# Side-chain swaps in a minibinder against a Pseudonocardia anti-anti-sigma factor

Target, an anti-anti-sigma factor from Pseudonocardia: MCAMPSPTPRDGRPYGVSHPRRRARTAMRPRRRTGPSGSPRPDPDDLGPPMTAGTLCVTAEPRPGHRVRLRCLGSIDHEAGPELSRYIQHWVEVSCCVVLDLSGVDRLDASGLSALMIGLHHAERRDGHLRLGRRPSPAADRLLARSGVRTVFEDADAARPCPHRCR

Starting minibinder: RRRRRRRRRRRRLKRLARLFKRVAKRIKELIKEAAKNGNGDDDIDIDELKGFDFDKMEKRLKPELKKIKQAAQ

All structures and effects described here were computed, and none was confirmed by experiment.

## F52L/D53Q

F52L/D53Q gave a predicted loss against the starting design. The binder's Phe52 had rested against target Ala110, Leu113 and Met117, whereas leucine made no lasting contact, suggesting that it underfilled this nonpolar patch. Gln53 traded a backbone hydrogen bond with target Ser114 for a bond to Ser111 and contact with His78.

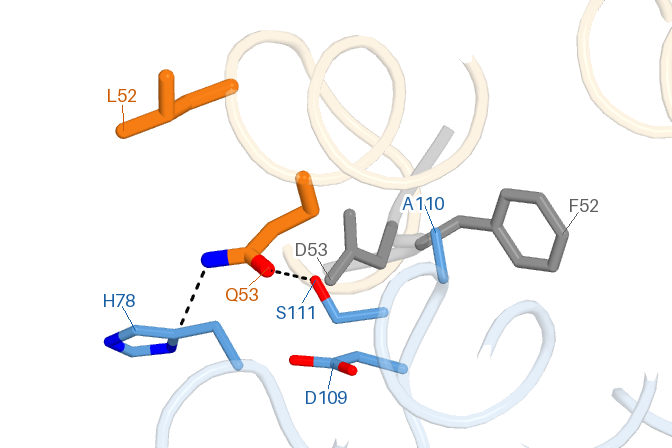
F52L/D53Q near target His78, Ala110 and Ser111, with old side chains gray, new ones orange and target residues blue. Each close-up shows one of several predicted models, with close polar atoms joined by dashes; the text follows the consensus of the predictions, so the two can differ.

## R12H/L13Y

A large predicted loss followed R12H/L13Y in the first helix. The binder's Arg12 had formed salt bridges with target Glu124 and Asp127; the shorter, mostly neutral histidine reached only Glu124. Tyr13 merely grazed target Arg125, where leucine had fitted closely, and the salt bridges of binder Arg9 and Arg15 also disappeared.

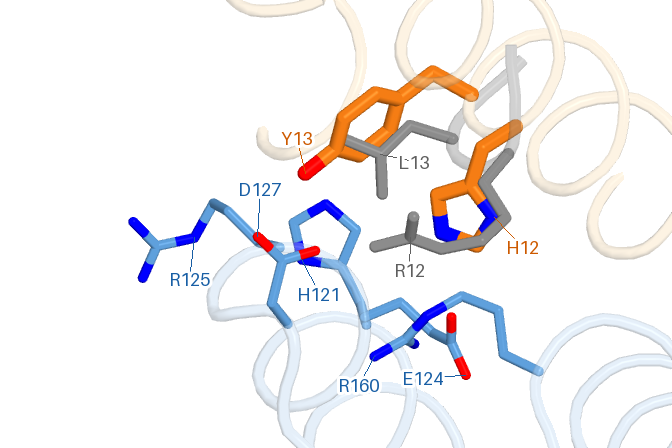
R12H/L13Y beside target Glu124, Arg125 and Asp127.

## R12E/V23A

R12E/V23A also produced a large predicted loss, and the binder could not be placed reliably. Glu12 may have been repelled by target Glu124 and Asp127, while Ala23 offered less bulk to target Met117 and Val149. Both explanations remained tentative.

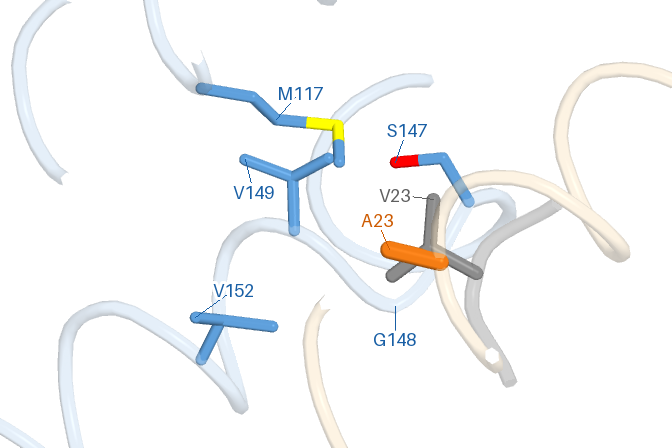
V23A with target Met117 and Val149.

## L49I/R60T

L49I/R60T left predicted binding essentially unchanged. In the binder's loop, Ile49 skimmed target Ala110 and Leu143 just as leucine had. On the second helix, position 60 shifted its contact from target Ile118 to His121, so arginine appeared dispensable there.

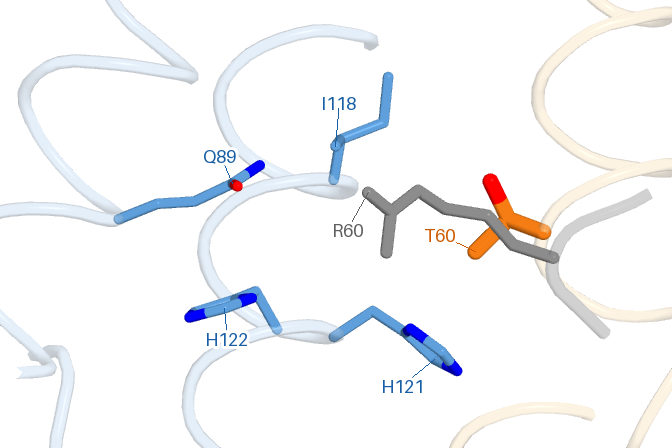
R60T near target Ile118 and His121.

## I27F/D42Q/M57K/R60Q

Combining I27F/D42Q/M57K/R60Q caused a large predicted loss. The binder's Phe27 gained contact with target Ala110, Leu113 and Leu143, but Gln42 gave up the salt bridge to target Arg146. Lys57 lost methionine's contacts with target Met117 and Ile118, and Gln60 also left Ile118. Poorer cover of this nonpolar surface may have outweighed the added ring.

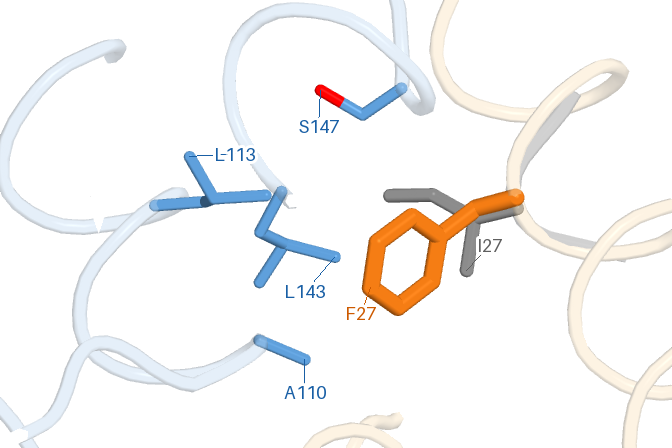
I27F among target Ala110, Leu113, Leu143 and Ser147.

## M57L/L61V

M57L/L61V yielded a predicted gain and became the current lead. The binder's Leu57 stayed against target Ser114 and Met117 but left Ile118, and Val61 met target His121 more lightly than leucine had. Both positions remained hydrophobic, but the reduced contact did not explain the gain.

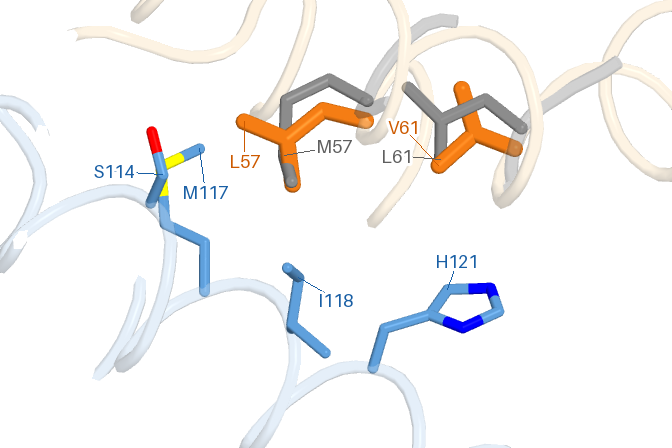
M57L/L61V facing target Ser114, Met117, Ile118 and His121.

## L49M/L57R

Relative to the new lead, L49M/L57R brought a predicted loss. The binder's Met49 pressed more closely against target Asp109, Ala110 and Leu143, while Arg57 hydrogen-bonded to target Ser111 and abandoned Met117. As with lysine earlier, a charged side chain at 57 seemed a poor partner for that methionine.

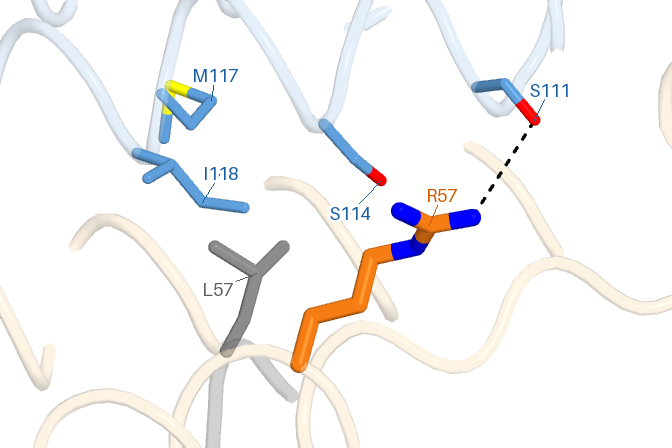
L57R near target Ser111, Ser114 and Met117.

## E33Q/L49N

The predicted loss from E33Q/L49N was large. Binder position 33 only brushed target Arg146 before and after, but Asn49 lost leucine's light contact with target Ala110 and Leu143. Binder Glu48 also separated from target Ala110 and Arg142, and Phe52 from Met117, suggesting that a polar residue at 49 unsettled the loop.

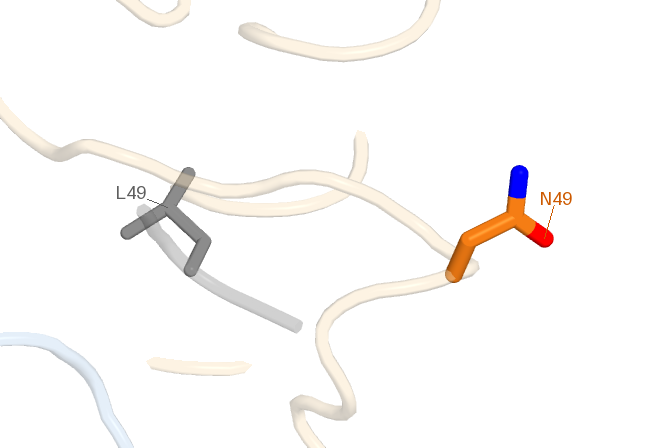
L49N, with no target residue close enough to be drawn.

## L19M/V61S

L19M/V61S resulted in a predicted loss. The binder's Met19 kept leucine's contacts with target Val152 and Asp155 and added Thr151, while Ser61 no longer reached target His121. Methionine's flexibility or serine's weaker preference for helices could have contributed, though the contacts gave no clear cause.

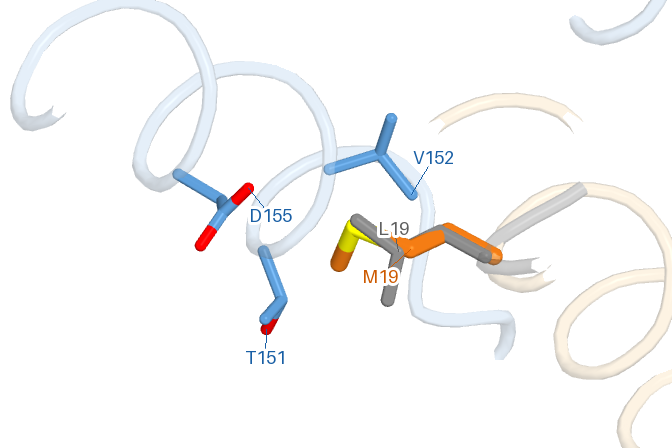
L19M against target Thr151, Val152 and Asp155.

## L16F/D43S/G51D/L57M

L16F/D43S/G51D/L57M likewise showed a predicted loss. The binder's Phe16 left target Glu124 and reached Met117 and Val152, while binder Phe20 lost His121 and Val152 and Val23 lost Met117, as though the new ring crowded its neighbours. Ser43 kept the backbone hydrogen bond to target Arg142, Asp51 lost glycine's bond to Ser111, and Met57 exchanged Ser114 for Ile118.

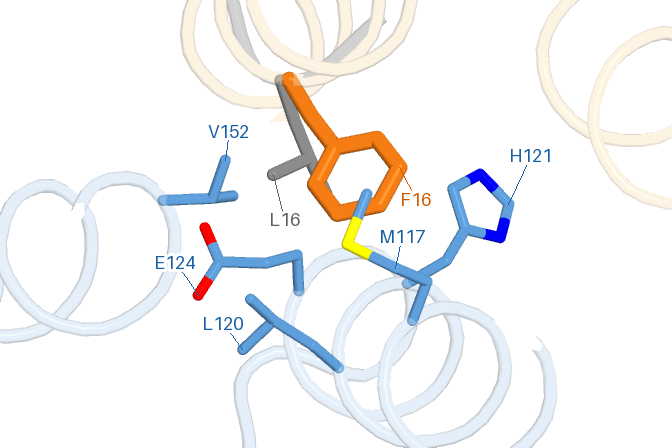
L16F among target Met117, Leu120, His121, Glu124 and Val152.

## F20Y/R60H

With F20Y/R60H, there was a large predicted loss. The binder's Tyr20 retained the ring's contacts and added a hydrogen bond to target His121, but binder Leu16 lost touch with that histidine. His60 left target Ile118 for a backbone hydrogen bond with Arg125. The new bonds may not have compensated for disturbed packing around His121.

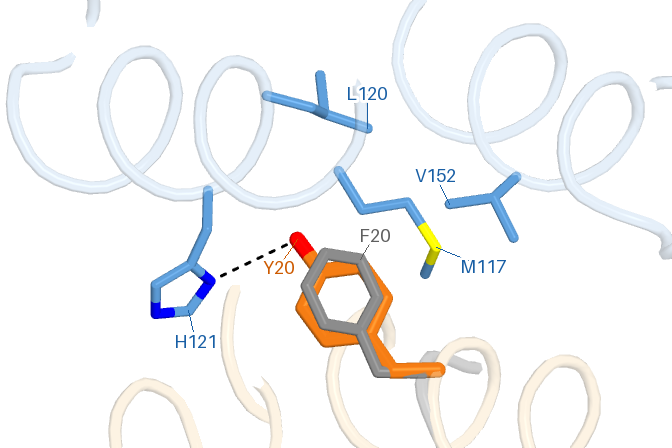
F20Y beside target Met117, His121 and Val152.

## L19W/D42Y

L19W/D42Y led to a predicted loss. The binder's Trp19 extended to target Ala156, but binder Arg15 lost its salt bridge to Asp155 and Phe20 its contact with Val152. Position 42 stayed clear of the target before and after, which pointed to the tryptophan's bulk as the likelier cause.

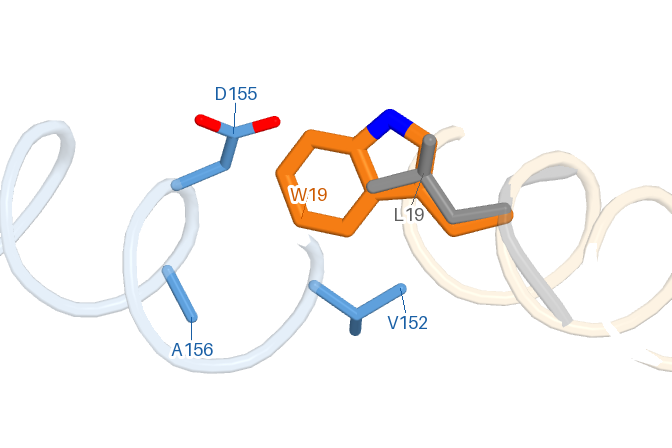
L19W over target Val152, Asp155 and Ala156.

## R15Y/E33D

R15Y/E33D made no appreciable predicted difference. The binder's Tyr15 replaced the salt bridge to target Asp155 with a hydrogen bond, and Asp33 lost only a glancing contact with target Arg146. A neutral hydrogen-bond donor apparently sufficed at 15.

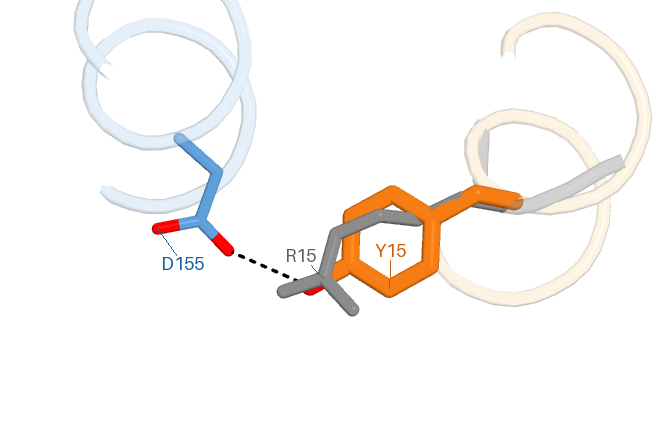
R15Y next to target Asp155.

## R60F/E64N

Predicted binding also held level with R60F/E64N. The binder's Phe60 kept target Ile118 and added His121, which Glu64 had faintly contacted and Asn64 did not reach. The extra aromatic surface brought no net benefit, and the lead was retained.

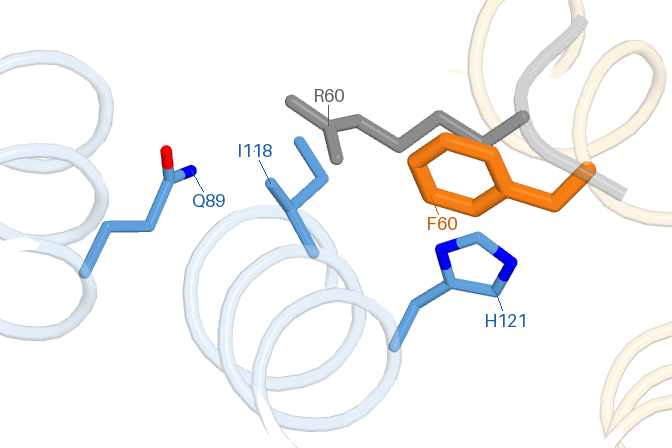
R60F alongside target Ile118 and His121.

## A17L/R26N/G40E/E48L

A17L/R26N/G40E/E48L delivered a predicted gain and became the current lead. The binder's Arg26 had sat near the like-charged target Arg146; Asn26 removed that pairing and hydrogen-bonded to the backbone of Ser147. Leu48 gave up a salt bridge to target Arg142 but lay against Asp109 and Leu143, keeping its backbone bond with Ala110. Binder positions 17 and 40 stayed off the target. Less repulsion and better nonpolar contact were plausible causes, although no swap was isolated.

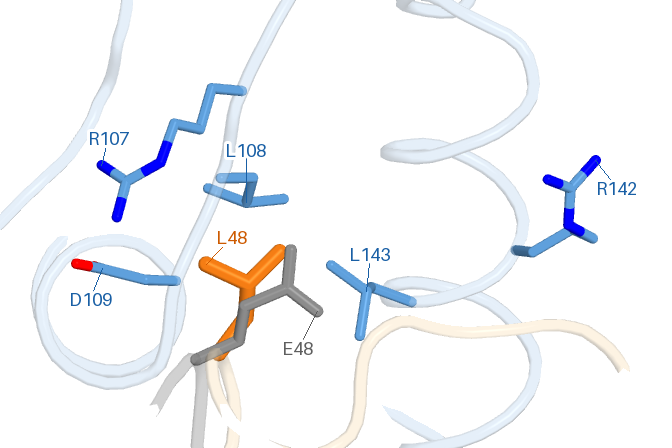
E48L near target Asp109, Arg142 and Leu143.

## R12N/L16W/L19K/V61Y

Against this lead, R12N/L16W/L19K/V61Y incurred a large predicted loss. The binder's Asn12 lost all of arginine's contacts, and binder Arg9 parted from target Arg125 and Asp127. Trp16 added hydrogen bonds to target His121 and Glu124, Lys19 kept Val152 but not Asp155, and Tyr61 remained against His121. As in the earlier swaps at 12, losing the salt bridges was a likely contributor.

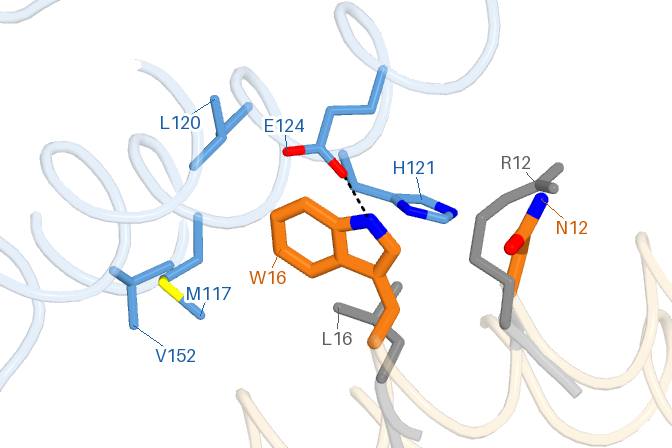
R12N/L16W near target Met117, Leu120, His121 and Glu124.

## D41E/D45E

D41E/D45E ended in a predicted loss despite preserving charge. The binder's Glu45 gained a salt bridge to target Arg146 and closer contact with Leu143. However, Glu41 and binder Asp43 both lost their bridges to Arg146, and Asp43 also left Arg142. The shorter aspartates seemed to suit the loop's geometry better.

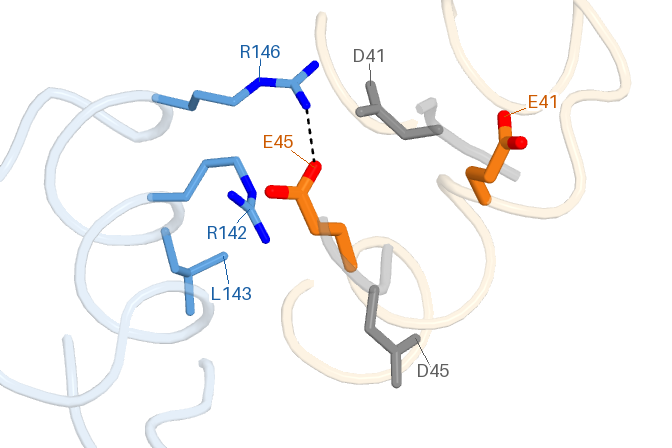
D41E/D45E around target Arg142, Leu143 and Arg146.

## Final design and target preferences

The best design carried M57L/L61V and A17L/R26N/G40E/E48L, with a confidently modelled interface and a predicted gain over the start.

Final sequence: RRRRRRRRRRRRLKRLLRLFKRVAKNIKELIKEAAKNGNEDDDIDIDLLKGFDFDKLEKRVKPELKKIKQAAQ

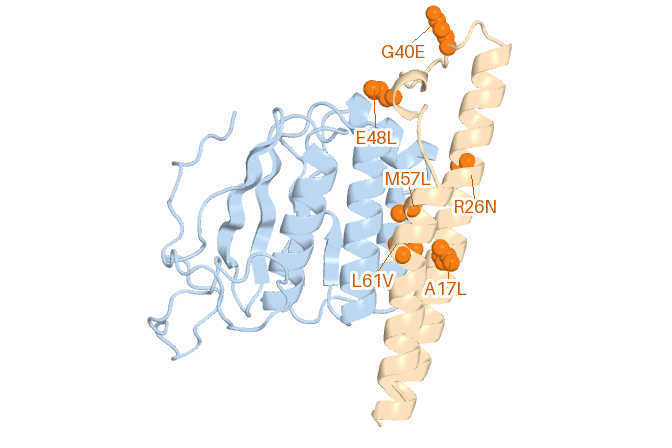
The final complex, with the target pale blue, the binder pale orange and side chains that differ from the start as orange spheres.

Because the swaps came in groups, preferences at single positions remained inferences. The predictions favored a hydrophobic binder face of Leu13, Leu16, Leu19, Phe20 and Val23 along the target surface formed by Met117, Leu120, His121, Val149 and Val152. Binder Phe52 and Leu57 covered Met117 as well, with Val61 beside His121. In the loop, the predictions favored leucine at 48 and leucine or isoleucine at 49, near target Leu143.

Around this core, they favored complementary charge: binder Arg9 and especially Arg12 at the acidic patch of target Glu124 and Asp127, and binder Asp41 and Asp43 facing target Arg146, with neutral Asn26 nearby. The binder tolerated tyrosine at 15 and threonine or phenylalanine at 60.

The predictions disfavored variants that replaced binder Arg12, put larger side chains at 13, 16, 19 or 20, shrank 23 or 52, placed a positive charge at 57 or a polar residue at 49, or lengthened the loop aspartates at 41 and 45. New contacts generally did not pay off when they came at the expense of neighbouring ones.